# Redesigning a nanobody against a Brevibacillus DUF2513 protein

The target is a DUF2513 domain-containing protein from Brevibacillus.

Target sequence: MTPEQRNQKRLELLKDLYDHHFQDGGRTAQINIEKDGKIDNELVTAILYLNDKNLIDSKIMHRTAYQAKITAYGIDLIEQGGSLR

Starting nanobody, numbered sequentially along the chain: QVQLVESGGGLVQAGGSLRLSCAASGSVSSIDIMGWYRQAPGKQREVVATSSRSGGTSYADSVKGRFTISRDNDKNTVDLQMNNLKPEDTADYYCRAEIYRGYILGEVYWGQGTQVTVSS

Folding the sequences together gives this model.
Amino acid sequence: MTPEQRNQKRLELLKDLYDHHFQDGGRTAQINIEKDGKIDNELVTAILYLNDKNLIDSKIMHRTAYQAKITAYGIDLIEQGGSLR
Amino acid sequence: QVQLVESGGGLVQAGGSLRLSCAASGSVSSIDIMGWYRQAPGKQREVVATSSRSGGTSYADSVKGRFTISRDNDKNTVDLQMNNLKPEDTADYYCRAEIYRGYILGEVYWGQGTQVTVSS
């Protein structure tokens, strides 16, 4: 993936977590990191990147899933139309 | 909006085999992941095997090489072939279906469960 494609994946994930937060009353979401029997490393690094930026709080659940929740920083970024860069 | 019905549980001697089946009905075209979980008395429910719509599979380490999950997207069933069964495989076995919205797990459905007892 290119840097631009990675940035887009990060924003899509953050937006999904934003939508989940307001649809499910702020509960944590589960993200499946397995695709076709293999770990999707690009998705894992997207989760870790957003976590390191404090835009989400995340924790691995099992070998194939993360729990995650958007933070107030992440909410603000989405609502201001912000860029990750 | 998805209903899951398990069958195939029972009593079996160690070393034996069982085949569990789970049939999905309702809004089945949207199901992304189907799988089998189990819960032994006094323990937490744990994943046994999963199958994606595209045929990808995952197994718990304790069942690899002994259990095989298979999914039929036309019949909306997921089966678990359990071979070389051990007493530690004794548990209630549950079918689970997952529907994703983007990257996020949106909906989860569980069956009622089917009991598997493996006698020594």
């Amino acid at each position: 993936m290119t840097p631009e494609q990675r940035n887009q994946k990060r924003l899509e994930l953050l937006k999904d977590l934003y939508d989940h937060h307001f649809q499910d009353g702020g509960r944590t979401a589960q993200i499946n990191i397995e695709k076709d029997g293999k770990i999707d490393n690009e998705l894992v690094t997207a989760i870790l990147y957003l976590n390191d930026k404090n835009l989400i709080d995340s924790k691995i659940m099992h070998r194939t899933a993360y729990q995650a929740k958007i933070t107030a920083y992440g909410i603000d970024l989405i609502e201001q139309g912000g860029s990750l860069r | 909006q998805v209903q899951l019905v398990e069958s195939g549980g029972g009593l079996v001697q160690a070393g034996g085999s069982l085949r569990l089946s789970c049939a999905a009905s309702g809004s089945v075209s949207s199901i992304d992941i189907m799988g089998w979980y189990r819960q032994a008395p006094g323990k937490q429910r744990e994943v046994v095997a999963t199958s994606s719509r595209s045929g990808g599979t995952s197994y718990a380490d304790s069942v690899k090489g002994r259990f095989t999950i298979s999914r039929d997207n036309d019949k909306n069933t997921v089966d678990l072939q359990m071979n070389n069964l051990k007493p530690e495989d004794t548990a209630d076995y549950y079918c689970r279906a997952e529907i994703y919205r983007g990257y996020i797990l949106g909906e989860v459905y569980w069956g009622q469960g089917t009991q598997v007892t493996v006698s020594s």

All structures and binding effects here are computed predictions, not laboratory measurements.

## Ser30Arg + Ser54Asp

The binder's Ser30, in CDR1, has no lasting contact with the target, while Ser54, in CDR2, hydrogen-bonds to target Asp36. The mutant's predicted interface is better than the starting one, so it becomes the incumbent.

Arg30 finds no steady partner either, and Asp54 trades the hydrogen bond for a negative charge beside Asp36, normally a repulsive arrangement. These contacts do not explain the gain.

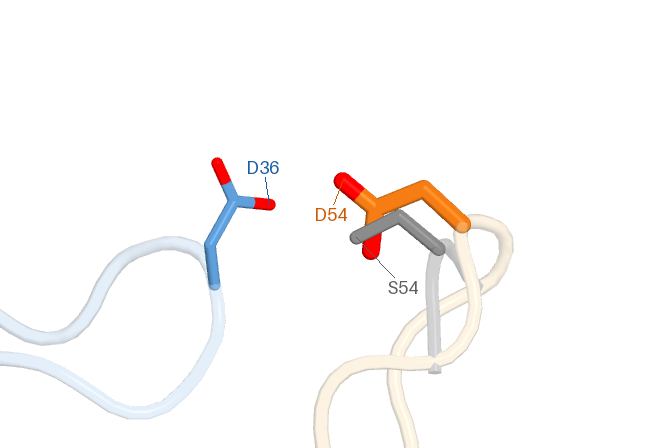
Ser54Asp beside target Asp36, with the old side chain in gray, the new one in orange and the target in blue. Throughout, dashed lines are the polar contacts of just the one model drawn; the description keeps to bonds found in a majority of the models.

## Tyr100Val + Tyr103Phe

In the binder's CDR3, Tyr100 rests against target Asn32. Tyr103 nestles among target Lys9, Glu12, Leu13 and Leu43, with a backbone hydrogen bond to Asp16. Predicted binding falls sharply, and the incumbent stays.

The mutant cannot be placed reliably on the target. Losing the ring at 100, the hydroxyl at 103 or both could be responsible.

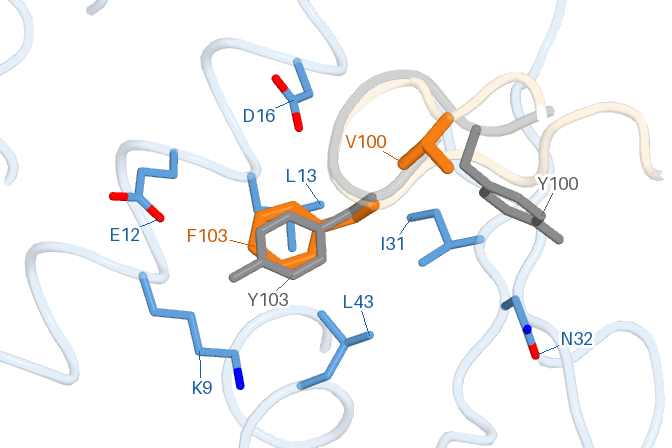
Tyr100Val + Tyr103Phe among target residues including Lys9, Leu13, Asn32 and Leu43.

## Tyr59Met + Tyr100Phe

Binder Tyr59, in CDR2, has a backbone hydrogen bond to target Arg63, and Tyr100 lies against target Asn32. Once both are changed, the modelled interaction is badly undermined.

No convincing complex emerges. Phenylalanine keeps the ring at 100, so the missing hydroxyl may matter, though the change at 59 could equally be the cause.

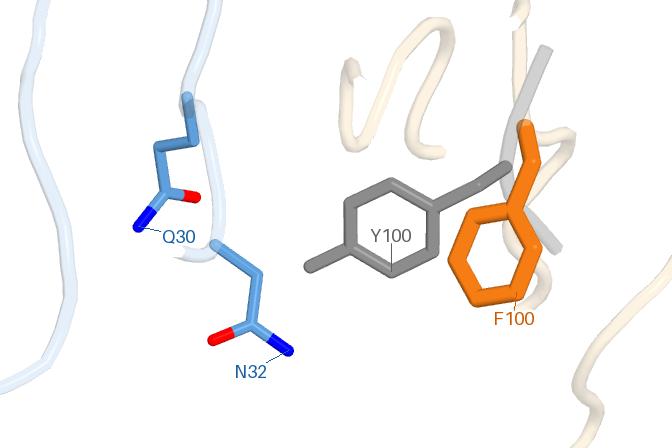
Tyr100Phe with target Gln30 and Asn32.

## Gly56Leu + Tyr100Val

Gly56, in the binder's CDR2, just grazes target Gly37, while Tyr100 meets target Asn32. Compared with the incumbent, this pair is predicted to reduce affinity greatly.

The binding geometry is uncertain. All three mutants lacking Tyr100 have fared poorly, suggesting that its polar ring suits Asn32, but each carries a second change.

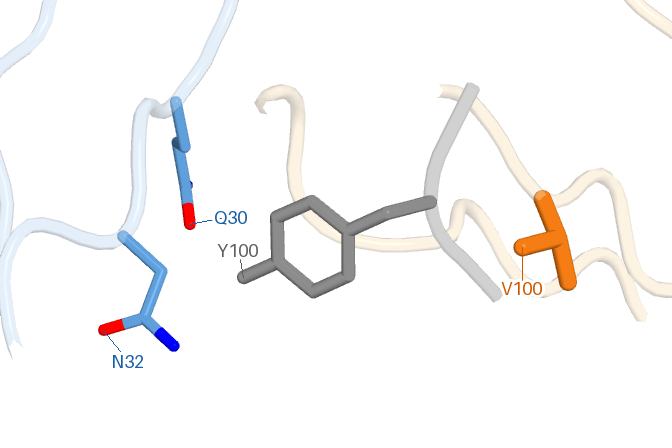
Tyr100Val with target Gln30 and Asn32.

## Tyr59Glu + Gly102His

Binder Tyr59 makes its backbone hydrogen bond to target Arg63, and Gly102, in CDR3, brushes target Asp16. With these changes, the modelled nanobody appears to bind far less tightly.

There are no trustworthy new contacts to read. Histidine may crowd the loop, or glutamate may be a poor substitute for the ring at 59.

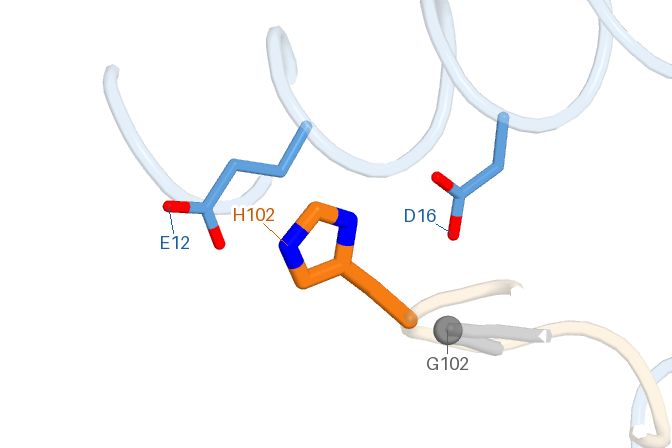
Gly102His with target Glu12 and Asp16.

## Arg101Gly + Tyr103Trp

Arg101, in the binder's CDR3, hydrogen-bonds to target Gln23, and Tyr103 occupies the helical patch around target Leu13 and Leu43. The predicted interface is far worse than the incumbent's.

The mutant has no well-defined placement. Tryptophan may be too bulky for the patch, while glycine removes a hydrogen-bonding side chain and could loosen the loop.

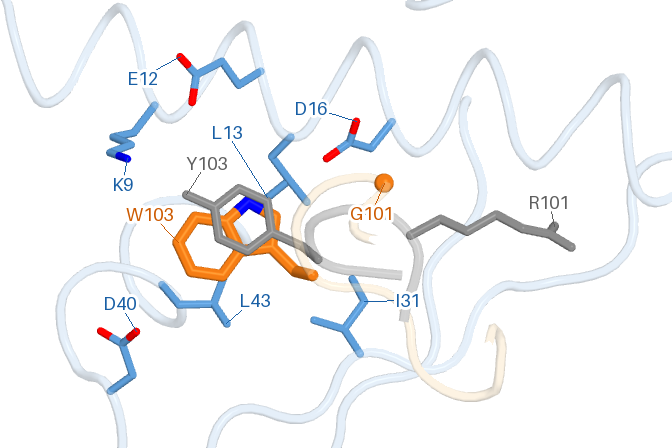
Arg101Gly + Tyr103Trp with target residues including Lys9, Leu13, Asp16 and Leu43.

## Gly102Asp + Tyr103Phe

Binder Gly102 skims target Asp16, and Tyr103 sits in the neighboring helical patch. The computed effect is a large decrease in binding.

Again the complex is too uncertain to interpret. Aspartate could repel Asp16, and the loss of Tyr103's hydroxyl may add to the cost.

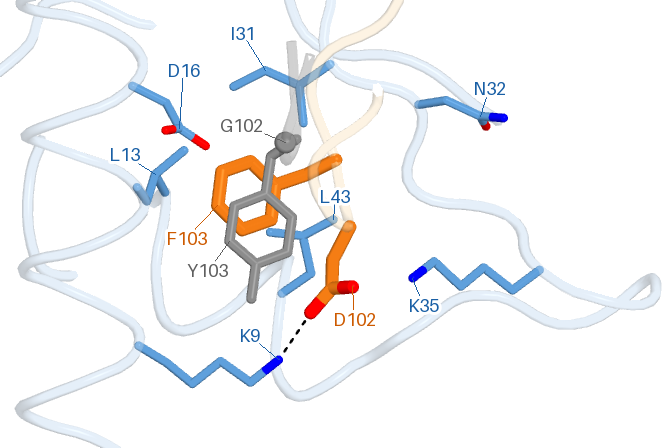
Gly102Asp + Tyr103Phe with target residues including Lys9, Leu13, Asp16 and Leu43.

## Arg101Tyr + Gly106Glu

In the binder's CDR3, Arg101 hydrogen-bonds to target Gln23, and Gly106 has no consistent partner. Once these changes are made, the predicted interaction is strengthened, and both carry forward into a new incumbent.

Tyr101 lies against target Asp19 and hydrogen-bonds to it, while Glu106 only grazes Gln23. The nanobody also shifts: its Ser58 meets target Asp36, its Tyr100 gains a hydrogen bond to target Asn32, and its Ile104 leaves target Ile31. The gain plausibly comes from the Asp19 contact together with this repositioning.

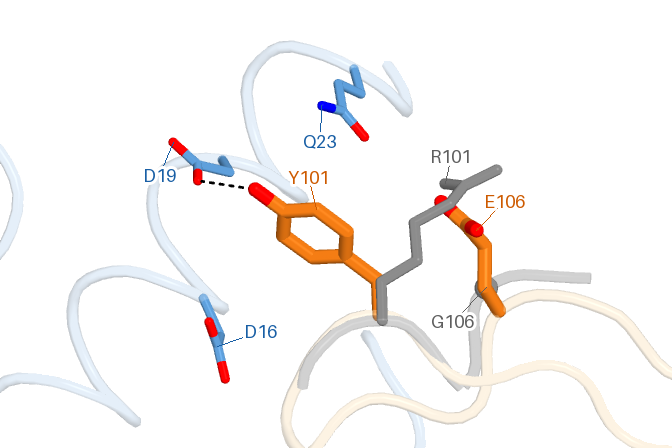
Arg101Tyr + Gly106Glu with target Asp16, Asp19 and Gln23.

## Ser58Phe + Tyr101Asp

Binder Ser58, in CDR2, now rests on target Asp36, and Tyr101 engages target Asp19. Relative to the incumbent, the mutant is predicted to lose much of its affinity.

No reliable binding mode appears. Aspartate at 101 would probably repel Asp19, and phenylalanine may not fit where the small serine sits.

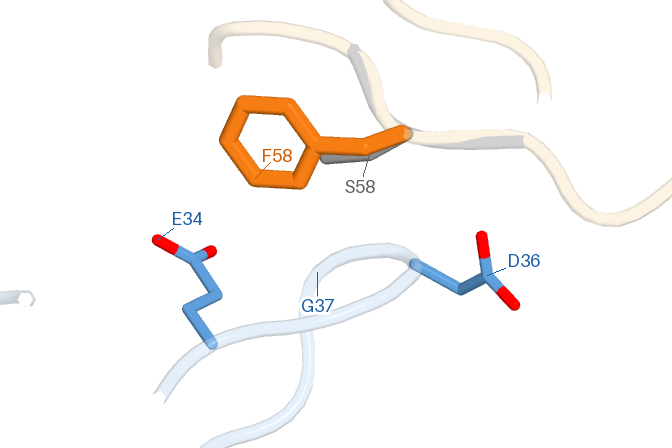
Ser58Phe, overlaid on the incumbent's pose, with target Glu34, Asp36 and Gly37.

## Tyr103Arg + Glu106Gln

Binder Tyr103 contacts target Lys9, Glu12, Leu13, Asp16 and Leu43, while Glu106 brushes target Gln23. With this pair, the modelled binder appears to hold on much more weakly.

The nanobody shifts. Arg103 keeps Leu43 but hydrogen-bonds with target Asn32, forms a salt bridge with Asp40 and approaches the like-charged Lys35. Gln106 grazes target His20 and Gln23. Binder Ser58 loses its packing, and Tyr100 and Tyr101 their hydrogen bonds, which likely outweighs the new salt bridge.

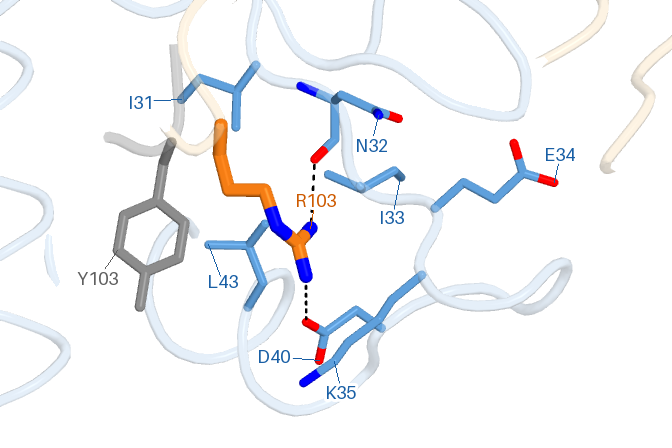
Tyr103Arg with target residues including Asn32, Lys35, Asp40 and Leu43.

## Gly56Arg + Gly102Asp

The binder's Gly56 and Gly102 lightly touch target Asp36 and Asp16, respectively. Replacing them gives a far poorer predicted interface than the incumbent's.

Arg56 settles against target Asp36 and Gly37, but Asp102 puts a negative charge beside Asp16. In the shifted complex, binder Val47 meets target His62, and binder Arg96 and Glu98 hydrogen-bond to target Gln30. Repulsion at 102, plus the loss of Ser58's packing and Tyr100's hydrogen bond, may outweigh these additions.

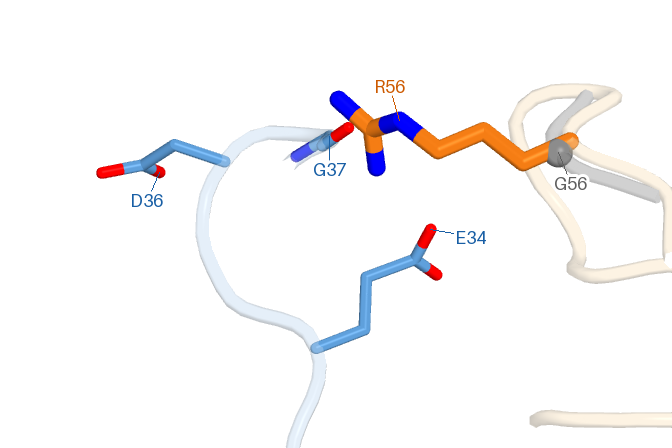
Gly56Arg with target Glu34, Asp36 and Gly37, the old binder overlaid on the new pose.

## Tyr103Leu + Leu105Ala

Binder Tyr103 covers the helical patch, while Leu105 lies against Gln30 on a target strand, with a hydrogen bond between their backbones. Predicted binding drops steeply.

The mutant's position is unresolved. Alanine can still make backbone hydrogen bonds, so reduced packing from two smaller side chains is a plausible cause.

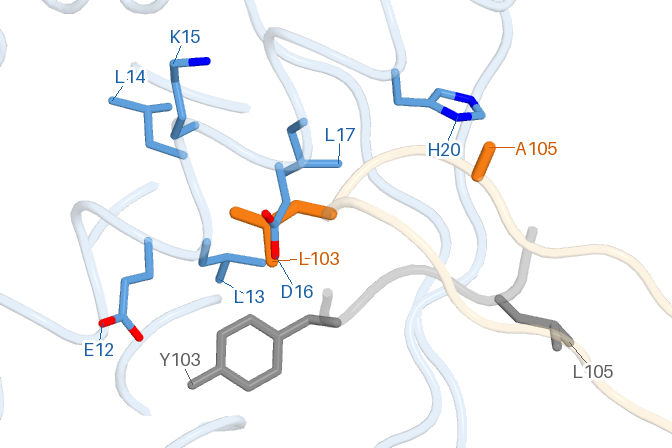
Tyr103Leu + Leu105Ala, overlaid on the incumbent's pose, with target residues including Glu12, Leu13, Asp16 and His20.

## Asp54Glu + Ile104Val

Binder Asp54 now forms a salt bridge with target Lys35 but remains near the like-charged Asp36. Ile104, in CDR3, contacts target Asp16, Leu17, His20 and Ala29. Once both are changed, the modelled interaction is stronger, and this mutant becomes the incumbent.

Glu54 keeps the salt bridge without the close approach to Asp36, perhaps thanks to its extra methylene. Val104 retains every partner but Leu17, and binder Tyr103 gains a hydrogen bond to target Lys9. Less repulsion and the added bond may both help.

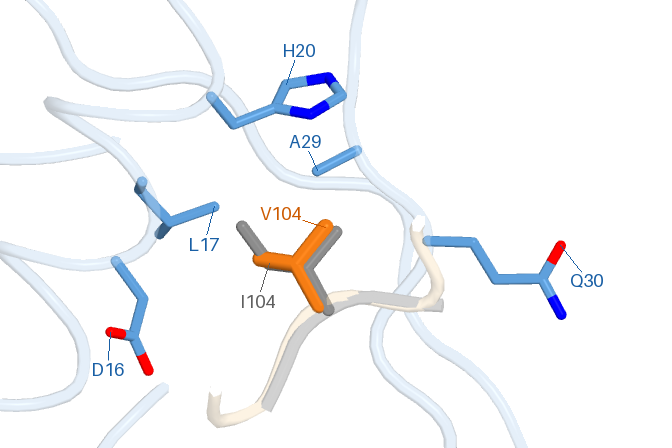
Ile104Val with target Asp16, Leu17, His20, Ala29 and Gln30.

## Tyr101Phe + Tyr103Asn

Besides their packing, binder Tyr101 and Tyr103 hydrogen-bond to target Asp19 and Lys9, respectively. Against the incumbent, the pair is predicted to cut affinity severely.

No dependable complex results. Phenylalanine has no hydroxyl to offer Asp19, and asparagine is probably too small and polar to cover the target's leucines.

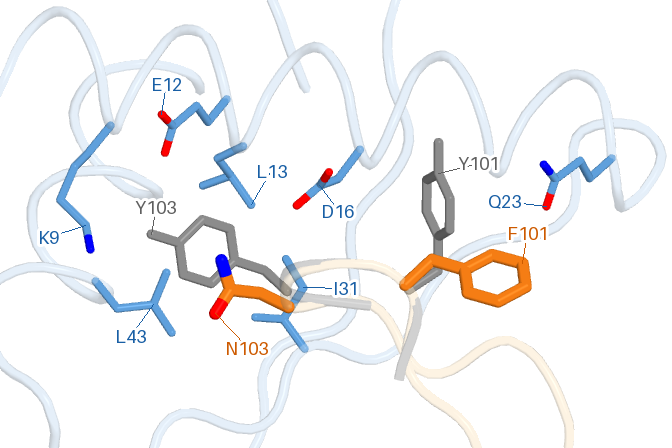
Tyr101Phe + Tyr103Asn with target residues including Lys9, Leu13, Gln23 and Leu43.

## Glu54Asp + Tyr101Arg

These changes restore earlier binder residues where Glu54 pairs with target Lys35 and Tyr101 with target Asp19. With them, the modelled nanobody appears to bind far less tightly.

Asp54 sits near target Asp36 without the salt bridge, Arg101 returns to target Gln23, and binder Tyr103 loses its hydrogen bond to target Lys9. Since Val104 and Glu106 remain, this suggests that Glu54, Tyr101 or both contribute substantially.

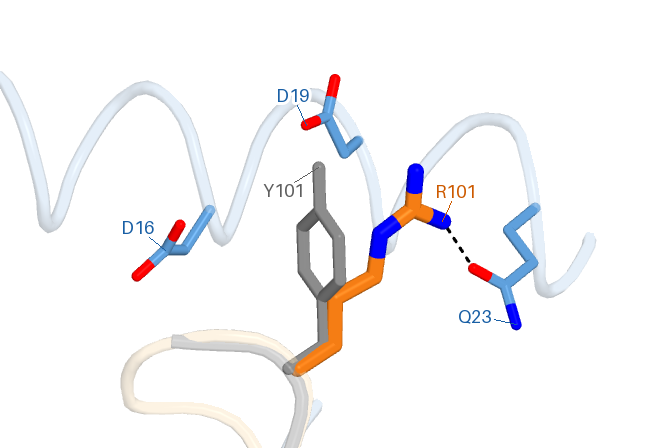
Tyr101Arg with target Asp16, Asp19 and Gln23.

## Glu54Lys + Tyr101Asn

The same binder residues change again: Glu54, facing target Lys35, and Tyr101, on target Asp19. The predicted interface is much worse than the incumbent's.

The new contacts cannot be established. Lysine would be expected to repel Lys35, and asparagine may be too short to reach Asp19.

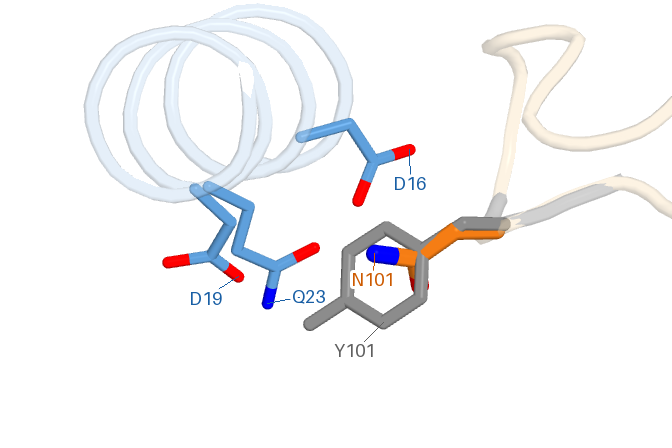
Tyr101Asn with target Asp16, Asp19 and Gln23.

## Glu54Ala + Gly102Gln

Binder Glu54 holds the salt bridge to target Lys35, and Gly102 just reaches target Asp16. Computed binding decreases greatly, and the incumbent stays.

The mutant has no clear placement. Alanine cannot form the salt bridge, and glutamine may crowd the loop at 102.

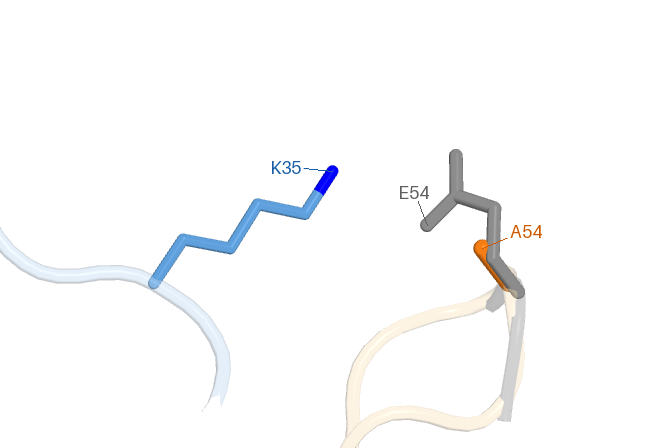
Glu54Ala, overlaid on the incumbent's pose, with target Lys35.

## Ser30Arg + Ser54Glu + Arg101Tyr + Ile104Val + Gly106Glu

The best design carries these five changes. It is predicted to bind far better than the starting nanobody, with moderate confidence in the modelled interface.

Final sequence: QVQLVESGGGLVQAGGSLRLSCAASGSVSRIDIMGWYRQAPGKQREVVATSSREGGTSYADSVKGRFTISRDNDKNTVDLQMNNLKPEDTADYYCRAEIYYGYVLEEVYWGQGTQVTVSS

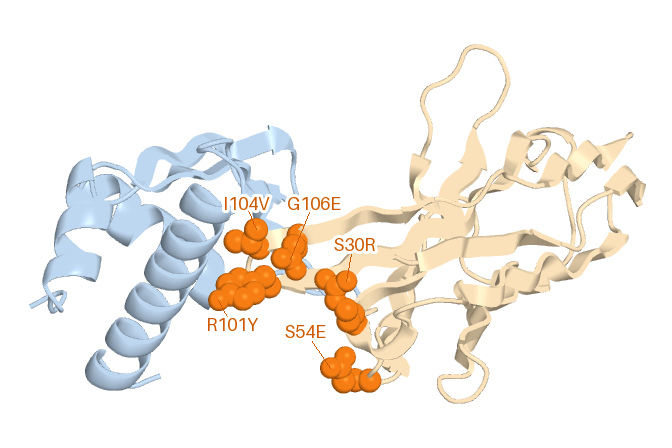
The final complex, with the target in pale blue, the binder in pale orange and the changed side chains as orange spheres.

## What this target wants from a binder

The predictions favor a tyrosine-rich CDR3 that combines packing with hydrogen bonds. Tyr100 engages target Asn32, Tyr101 engages target Asp19, and Tyr103 bonds to target Lys9 while covering Glu12, Leu13 and Leu43. Beside them, a compact hydrophobic residue such as valine at 104 fits against target Asp16, His20 and Ala29, and Leu105 pairs backbones with target Gln30.

In CDR2, they favor glutamate at 54 to reach target Lys35, with the small, neutral Ser52 and Ser58 meeting target Asp36.

Every mutant changes two positions, so single-residue preferences remain inferences. With that caveat, the predictions argue against replacing the three tyrosines, adding side chains at Gly102 or Gly56, bringing acidic groups up to target Asp16 or Asp19, and gaining new contacts at the expense of established ones.